The nanobody in this study covered a largely nonpolar patch on a thioredoxin from Eubacteriales, a small redox protein. The patch comprised the tryptophan, first cysteine and proline of the active-site motif, together with two neighbouring loops whose backbones were open to hydrogen bonding. All structures and effects on binding described here were predicted by computer, and none was measured.

Target sequence: MKYLTITTETFQDVLDKADKPVLIDFWASWCGPCRMLGPVVEELAEKHSDKVIVGKVNVDEEPELAAKFNVMTIPTLIVFKDGQVTNTSVGVKTEQEILDLL

Starting nanobody sequence: QVQLVESGGGLVQAGGSLRLSCAASGNLRNILIMGWYRQTPGSQRELVATIEVEGGDFAGNTNYVDSVKGRFTISGDNAKNTVYLQMSSLKPEDTAVYYCNLRKLNVEEGAVYLYWGQGTQVTVSS

The predicted pose of the binder on its target:
């Protein structure tokens, strides 16, 4: 697996140590569209590991992180550069649409 | 464009009962799940019970956290767009703010929207 499972406890360390953009997929197991996006994000993590760090946050397991970023819609992709949110996307996206967020 | 209003909270002695209500209004198309969560100070919000919408009615699968099984019952009234949590055999550890949650599919975006109520306090005294 080329993506990180991000928790409330590991979140800041992932951002602090990142030397490239961090793409985070906020998802839940009961979310049909999330299950459609998941494989796209996972494949992107494998194909583009030199360009992006990919992480996933399960909003049921990490409600504090979901609240921190006011995630009220899933799937939500958030891009971080230098610890700052630079882009956000809601809903199922293609690989190219995700790459365009970086 | 969905509003959720909880009611029915209050103070009750241990062993007692309360019935929470959550009335939904606004654009209520494509509801997948409604449910109840609870939160105590210093803790993360915990799922309590959910009910799935099946065939346009609150008749789908229900799910409960283990600590409330046999004591709490979730149900719905589709005509009133309202979901209920019947709480029986209440214990001091059930003390929390209870939040209603609604999960709605947006087909155009390929996304699920989460709506939350403001919460209602339940306090169970010993």
């Amino acid at each position: 697996m080329k993506y990180l499972t991000i928790t409330t406890e590991t979140f800041q360390d992932v951002l602090d140590k990142a030397d490239k953009p961090v793409l985070i997929d906020f998802w839940a197991s009961w979310c049909g569209p999330c299950r459609m996006l998941g494989p796209v994000v996972e494949e992107l993590a494998e194909k583009h590991s030199d360009k992006v760090i990919v992480g996933k946050v399960n909003v049921d397991e990490e409600p504090e992180l979901a609240a921190k970023f006011n995630v009220m819609t899933i799937p939500t992709l958030i891009v971080f550069k230098d610890g700052q949110v630079t882009n956000t996307s809601v809903g199922v996206k293609t690989e190219q649409e995700i790459l365009d967020l970086l | 464009q969905v509003q959720l209003v909880e009611s029915g909270g209050g103070l009750v002695q241990a062993g007692g009962s309360l019935r929470l209500s959550c009335a939904a209004s606004g654009n209520l198309r494509n509801i997948l799940i409604m449910g109840w969560y609870r939160q105590t100070p210093g803790s993360q919000r915990e799922l309590v019970a959910t009910i799935e919408v099946e065939g346009g009615d609150f008749a789908g699968n229900t799910n409960y956290v283990d600590s409330v099984k046999g004591r709490f019952t979730i149900s719905g009234d589709n005509a009133k767009n309202t979901v209920y949590l019947q709480m029986s055999s209440l214990k001091p550890e059930d003390t929390a703010v209870y939040y209603c949650n609604l999960r709605k599919l947006n087909v155009e975006e390929g996304a699920v929207y989460l709506y939350w109520g403001q919460g209602t306090q339940v306090t169970v005294s010993s």

Residues are numbered sequentially along each chain, without an antibody numbering scheme. In the starting model, most contacts came from CDR3, the nanobody's third binding loop. Its R103 lay against target W30, and its L105 against target P33. Further along, binder E109 and G110 made backbone hydrogen bonds with target V92, as did binder V112 with target I74 and binder L114 with target M72. From the framework, Q44 reached target P63 and E64, and W116 rested on target M72.

Each design changed the nanobody and was compared with the working design, the best one found up to that point. The starting sequence was the first working design.

## Design 1: R103S

R103S replaced a long, positively charged CDR3 side chain, which lay against target W30, with a short polar one. The variant showed poorer predicted binding and was set aside.

Serine still touched W30, but the surrounding contacts shifted. Binder L32 reached W30 and binder Y37 reached target D60 and P63, while binder L114 left W30, Q44 left P63, and G110 lost its hydrogen bond to target V92. Arginine can lay its flat, charged end over an aromatic ring, a cation–π interaction, and serine probably offered no substitute.

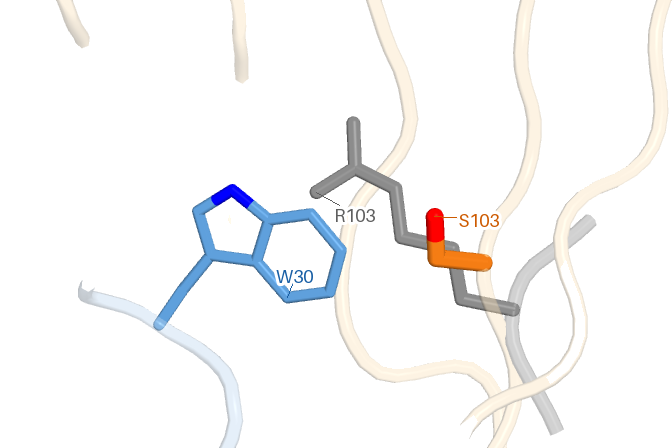
R103S beside target W30, with the old side chain in gray, the new one in orange and target residues in blue. In every panel, a dashed line is a polar contact in that particular model; the text counts only contacts that most of the models share.

## Design 2: R103I

R103I put a branched hydrocarbon in place of the same arginine on target W30. This change was predicted to hurt binding badly, and the arginine stayed.

Isoleucine kept the contact with W30, and binder V112 gained one with target I74. The contacts alone did not explain so large a drop, but the result suggested that nonpolar bulk could not replace arginine's reach or charge.

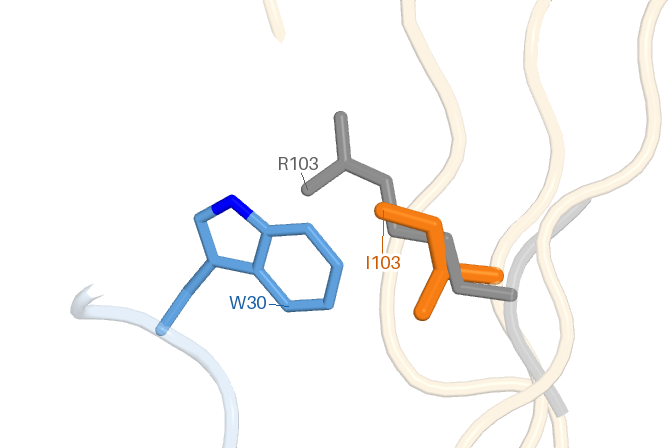
R103I next to target W30.

## Design 3: R103K and L114K

Two CDR3 residues became lysine. R103 had touched target W30, while L114 had rested on both W30 and M72 and bonded to the M72 backbone. Predicted binding was far weaker than that of the working design, and the pair was dropped.

The model could not place this variant reliably on the target. Lysine keeps arginine's charge but lacks its flat end, and at position 114 it would bring a charge into a nonpolar contact. Either change, or both, could have been responsible.

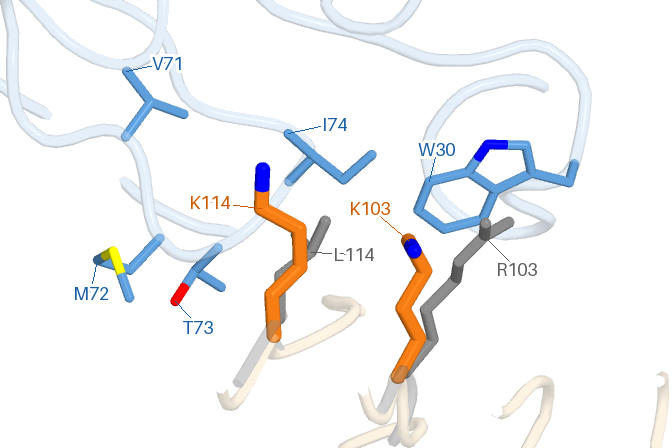
R103K and L114K with target W30, V71, M72, T73 and I74.

## Design 4: A111Y

A111Y enlarged a CDR3 alanine that only grazed target P33, T73, I74, P75, V90 and G91. Computed affinity fell sharply relative to the working design, so the alanine was retained.

No dependable bound arrangement emerged. Light contact on several sides can mean that a small residue occupies a tight space, and the tyrosine ring probably did not fit there.

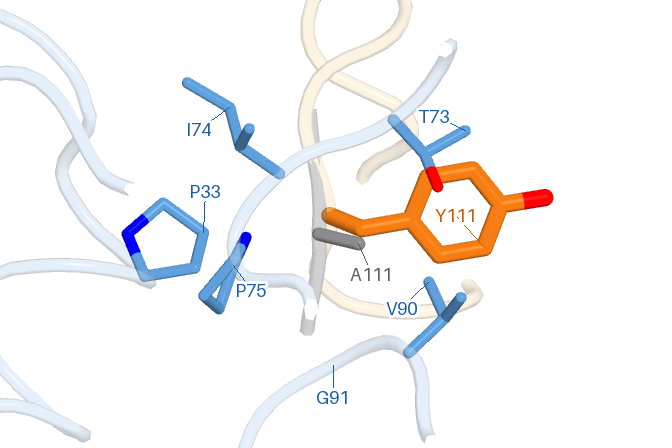
A111Y among target P33, T73, I74, P75, V90 and G91.

## Design 5: Y113H

Y113H exchanged the CDR3 tyrosine resting on target T73 for a smaller ring. The change pushed predicted binding upward, and this variant became the working design.

Histidine stayed against T73 and added a hydrogen bond to it, while binder E109 came into contact with target V90. Threonine has both a methyl and a hydroxyl group, so a compact ring with hydrogen-bonding nitrogens plausibly suited it better.

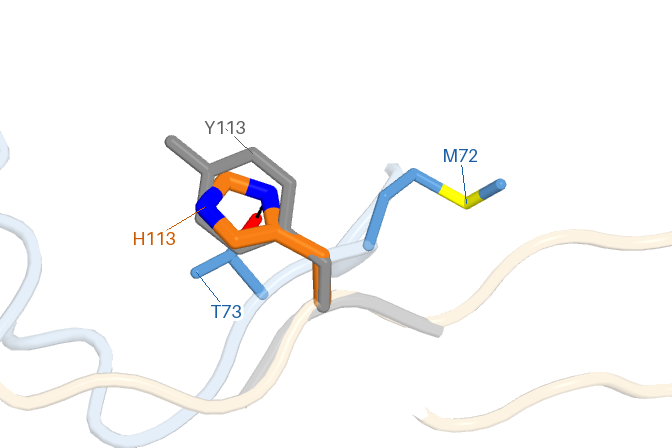
Y113H near target M72 and T73.

## Design 6: N106D

N106D gave a negative charge to a CDR3 position that had no lasting contact with the target. The variant showed better predicted binding, and the change was carried forward with Y113H.

Aspartate made no lasting contact either, so the interface did not explain the gain. An effect on the loop's shape or charge balance was possible.

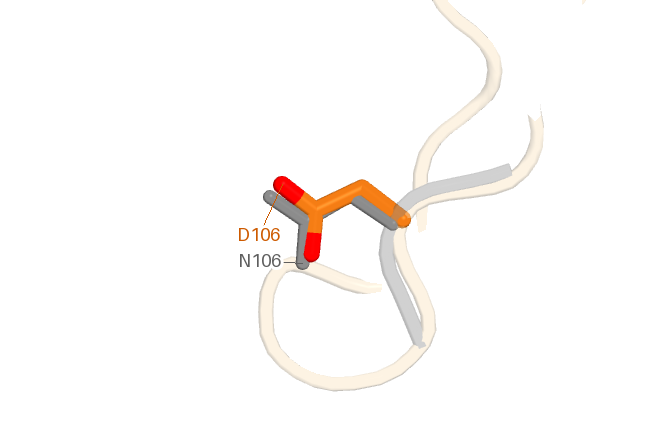
N106D, with no target residue close enough to be drawn.

## Design 7: E52D and E109L

E52D shortened a CDR2 side chain that made no regular contact with the target, and E109L removed the charge from a CDR3 residue lying against target V90. Together they were predicted to help binding, and both entered the working design.

D52 remained out of contact. L109 rested on V90 and formed a backbone hydrogen bond with target V92, as glutamate had in the starting model. Leucine is a more natural partner for valine than glutamate is, but neither change was tested alone, so the gain belonged to the pair.

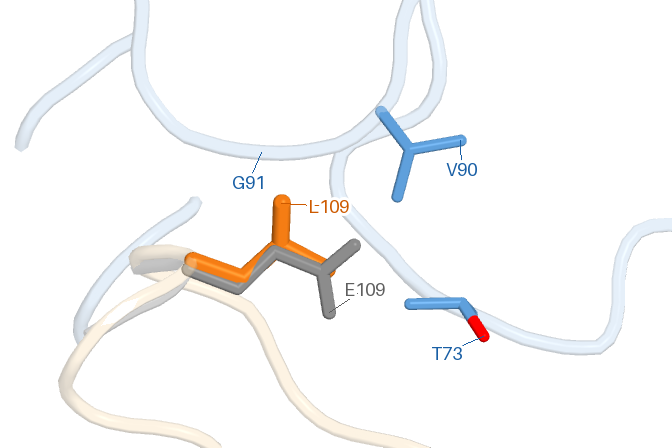
E109L with target T73, V90 and G91.

## Design 8: R29F and G55D

R29F in CDR1 and G55D in CDR2 altered two residues with no consistent hold on the target. Modelled binding was about on par with that of the working design, and neither change was kept.

The new residues did not engage the target either. That probably explained why such different chemistry mattered so little, although opposing effects could have cancelled.

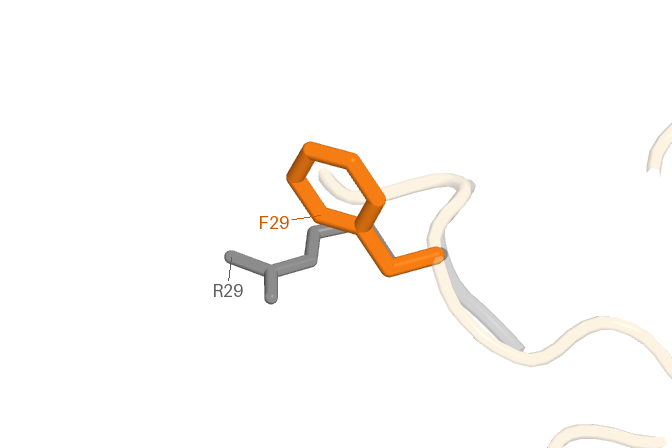
R29F, with no target residue within drawing range.

## Design 9: R103S

R103S again shortened the arginine on target W30, this time in the updated working design. Predicted affinity decreased, and the change was rejected.

Serine touched W30, and binder Y37 gained a hydrogen bond to target D60. However, binder L109 lost its backbone bond to target V92, and binder L114 lost a contact with target I74. Both serine variants thus shed a bond to V92, hinting that arginine helped to seat the rest of the loop.

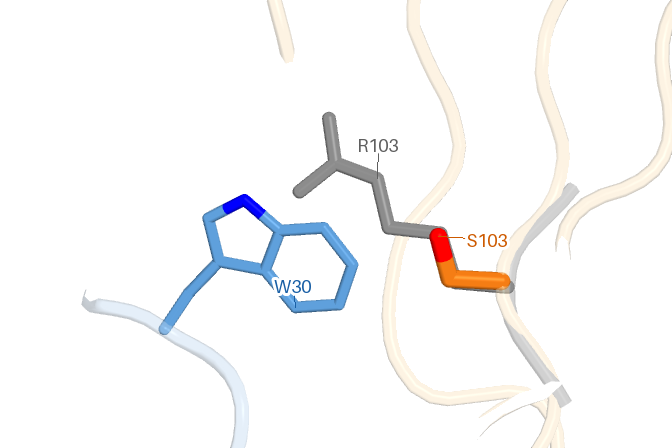
R103S in the updated nanobody, beside target W30.

## Design 10: I33S

I33S made a small polar residue of a CDR1 isoleucine that just brushed target W30. This moved predicted binding upward, and S33 joined the working design.

Serine had no persistent target contact. Binder Y37 gained a hydrogen bond to target D60, while binder L114 lost its contact with target I74. Removing bulk may have let the nanobody settle differently. The Y37 bond was not a full explanation, since it had also appeared in both R103S variants.

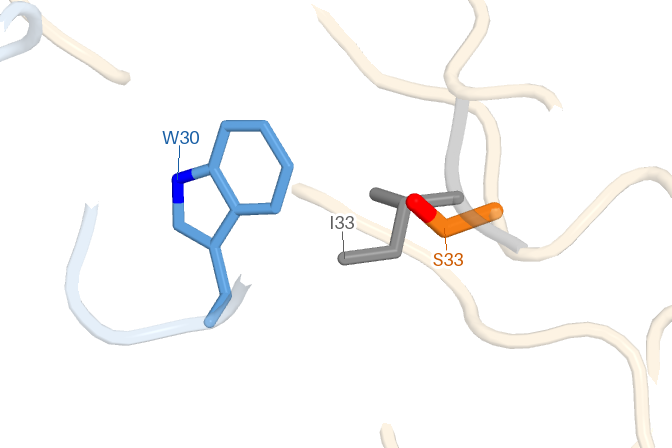
I33S near target W30.

## Design 11: R103D and L114P

R103D reversed the charge beside target W30, and L114P replaced the leucine that touched target W30 and M72 and bonded to the M72 backbone. The variant showed much poorer predicted binding and was discarded.

Its position on the target was uncertain. Aspartate cannot make a cation–π interaction, and proline restricts the backbone and has no amide hydrogen to donate. Both were plausible causes, and this design could not separate them.

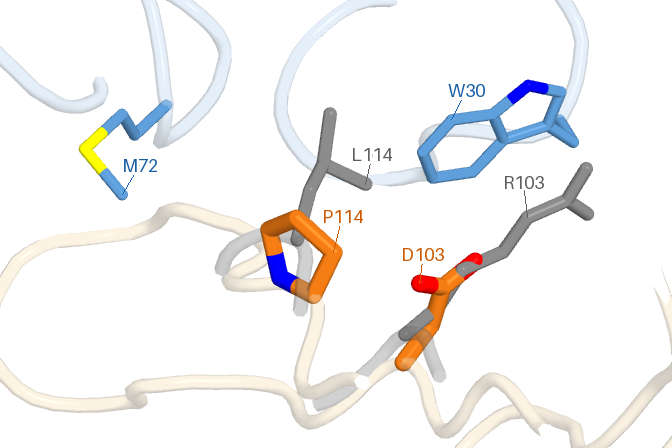
R103D and L114P with target W30 and M72.

## Design 12: R103I

R103I returned isoleucine to the arginine's place on target W30, now with S33 and the other retained changes present. It was predicted to hurt binding, and the working design stood.

Isoleucine touched W30, and binder V112 and L114 both gained contact with target I74, but the bond from binder Y37 to target D60 disappeared. Extra nonpolar contact apparently did not make up for losing arginine.

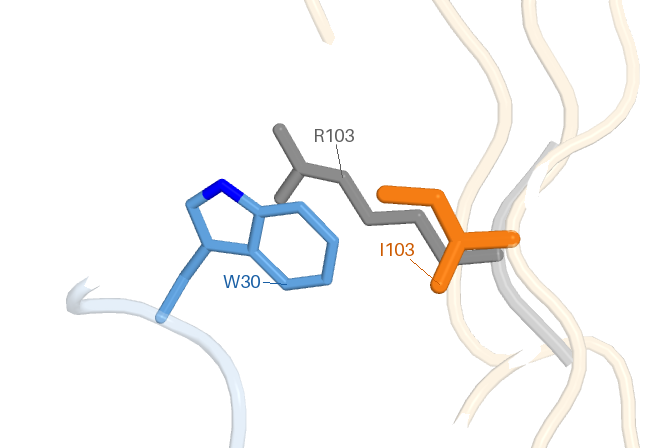
R103I in the updated nanobody, next to target W30.

## Design 13: G110E

G110E added an acidic side chain to the CDR3 glycine whose backbone bonded to target V92. Computed binding was roughly level with that of the working design, so glycine remained.

Glutamate preserved the bond and also leaned on V92. The position seemed to contribute mainly through its backbone, with room for a side chain but little reward for this one.

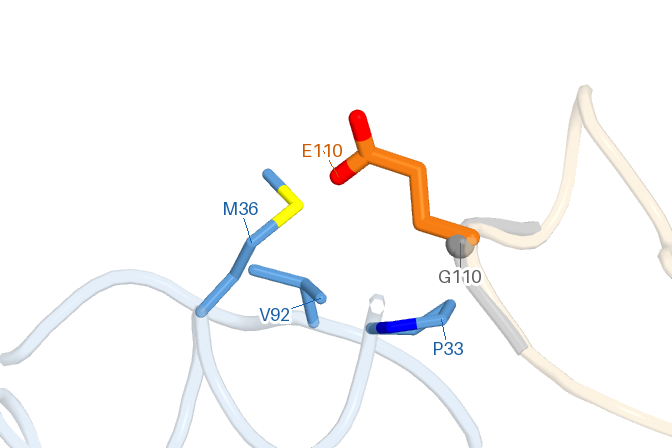
G110E with target P33, M36 and V92.

## Design 14: R103Q

R103Q substituted a fairly long, polar but neutral side chain for the arginine on target W30. Expected affinity dropped below that of the working design, and the change was not adopted.

Glutamine maintained the W30 contact, with no other contacts gained or lost. Serine, isoleucine and glutamine had all touched this ring and all fallen short, which pointed to arginine's charge or extended shape as the useful feature.

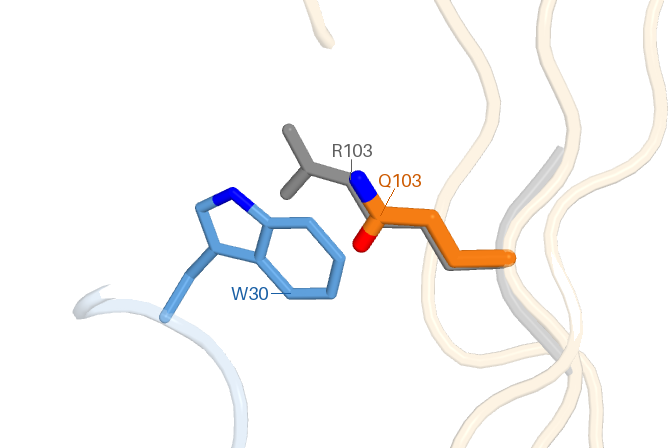
R103Q against target W30.

## Design 15: A111W

A111W placed the largest side chain at the CDR3 alanine that lightly touched target P33, T73, I74, P75, V90 and G91. It drove predicted binding steeply downward and was rejected.

Tryptophan pressed against T73, V90 and G91, but binder L109 left V90 and binder G110 lost its bond to target V92. In the framework, Q44 moved from target P63 to T8 and E9, while Y37 took up contact with P63. The ring probably wedged the nanobody out of position, consistent with the crowding inferred for tyrosine.

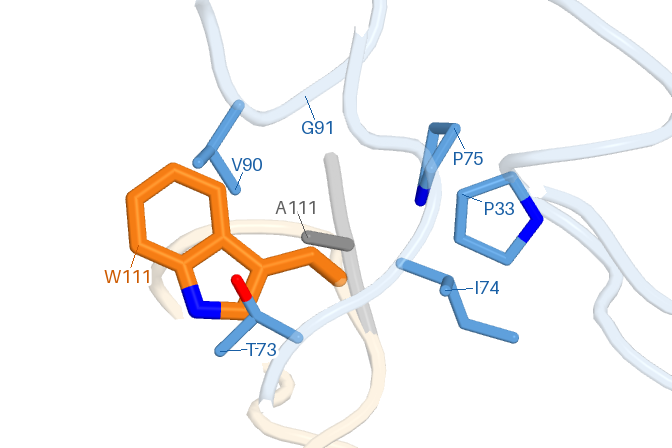
A111W among target P33, T73, I74, P75, V90 and G91.

## Design 16: L114W

L114W enlarged the CDR3 leucine that sat against target W30 and M72 and bonded to the M72 backbone. The variant showed poorer predicted binding, and leucine was kept.

Tryptophan preserved those interactions and spread onto target V71, T73 and I74, but binder Y37 lost its hydrogen bond to target D60. The larger ring may have shifted the nanobody at a cost that outweighed its wider footprint.

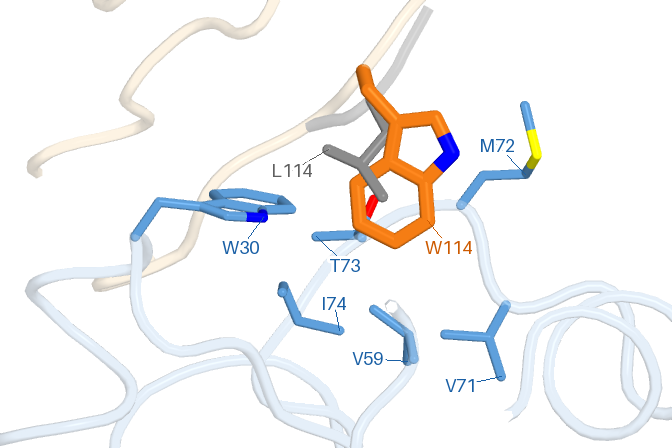
L114W with target W30, V59, V71, M72, T73 and I74.

## Design 17: V112M

V112M lengthened the CDR3 valine that touched target W30 and P33 and bonded to the backbone of target I74. The change was predicted to weaken binding and was not carried forward.

Methionine retained these contacts and reached target C31, so no lost contact explained the result. Valine favors an extended backbone and has little freedom to lose on binding, which may have suited this site better than a flexible chain.

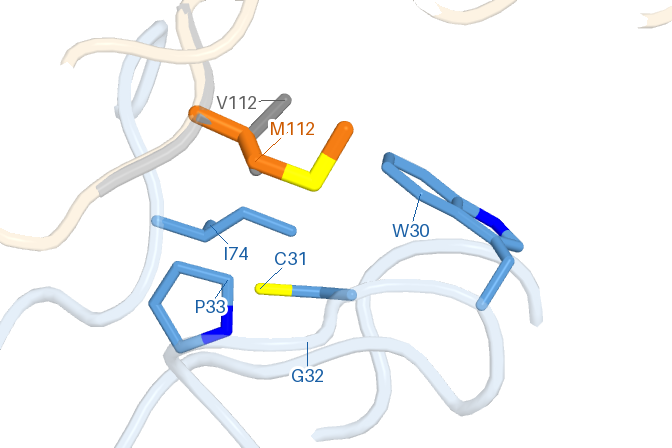
V112M with target W30, C31, G32, P33 and I74.

## The resulting nanobody

The best design overall was design 10, which carried I33S, E52D, N106D, E109L and Y113H. It was predicted to bind far better than the starting nanobody, and its interface was modelled with confidence.

Final nanobody sequence: QVQLVESGGGLVQAGGSLRLSCAASGNLRNILSMGWYRQTPGSQRELVATIDVEGGDFAGNTNYVDSVKGRFTISGDNAKNTVYLQMSSLKPEDTAVYYCNLRKLDVELGAVHLYWGQGTQVTVSS

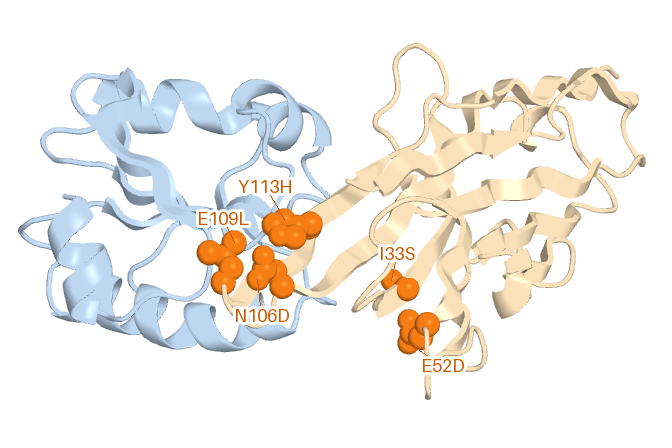
The whole final complex, with the target in pale blue, the nanobody in pale orange and the side chains that differ from the start as orange spheres.

## What the predictions favored

The predictions favored a CDR3 that paired its backbone with the target's loops, through binder G110 with target V92, V112 with I74, and L114 with M72. Around target W30, they favored arginine at binder position 103 and modestly sized nonpolar side chains: valine at 112, which also touched target P33, and leucine at 114, which also touched target M72. Histidine at 113 suited target T73. Leucine at 109 lay against target V90, though it was only tested together with E52D.

Binder L105 on target P33 completed the CDR3 interface. In the framework, Y37 bonded to target D60, Q44 bonded to the backbone of target E61, and Q44 and R45 rested on target P63. None of these binder positions was varied. Serine at 33 and aspartate at 106 were also favored, despite making no lasting target contact.

The changes to avoid, by these predictions, were replacing R103, putting a large ring in place of A111, and enlarging V112 or L114 to methionine or tryptophan, respectively. Lysine and proline at 114 were suspect, although each came with a change at 103. On this surface, side chains that fitted the available space and preserved the backbone pairing were predicted to do better than those that simply touched more of the target.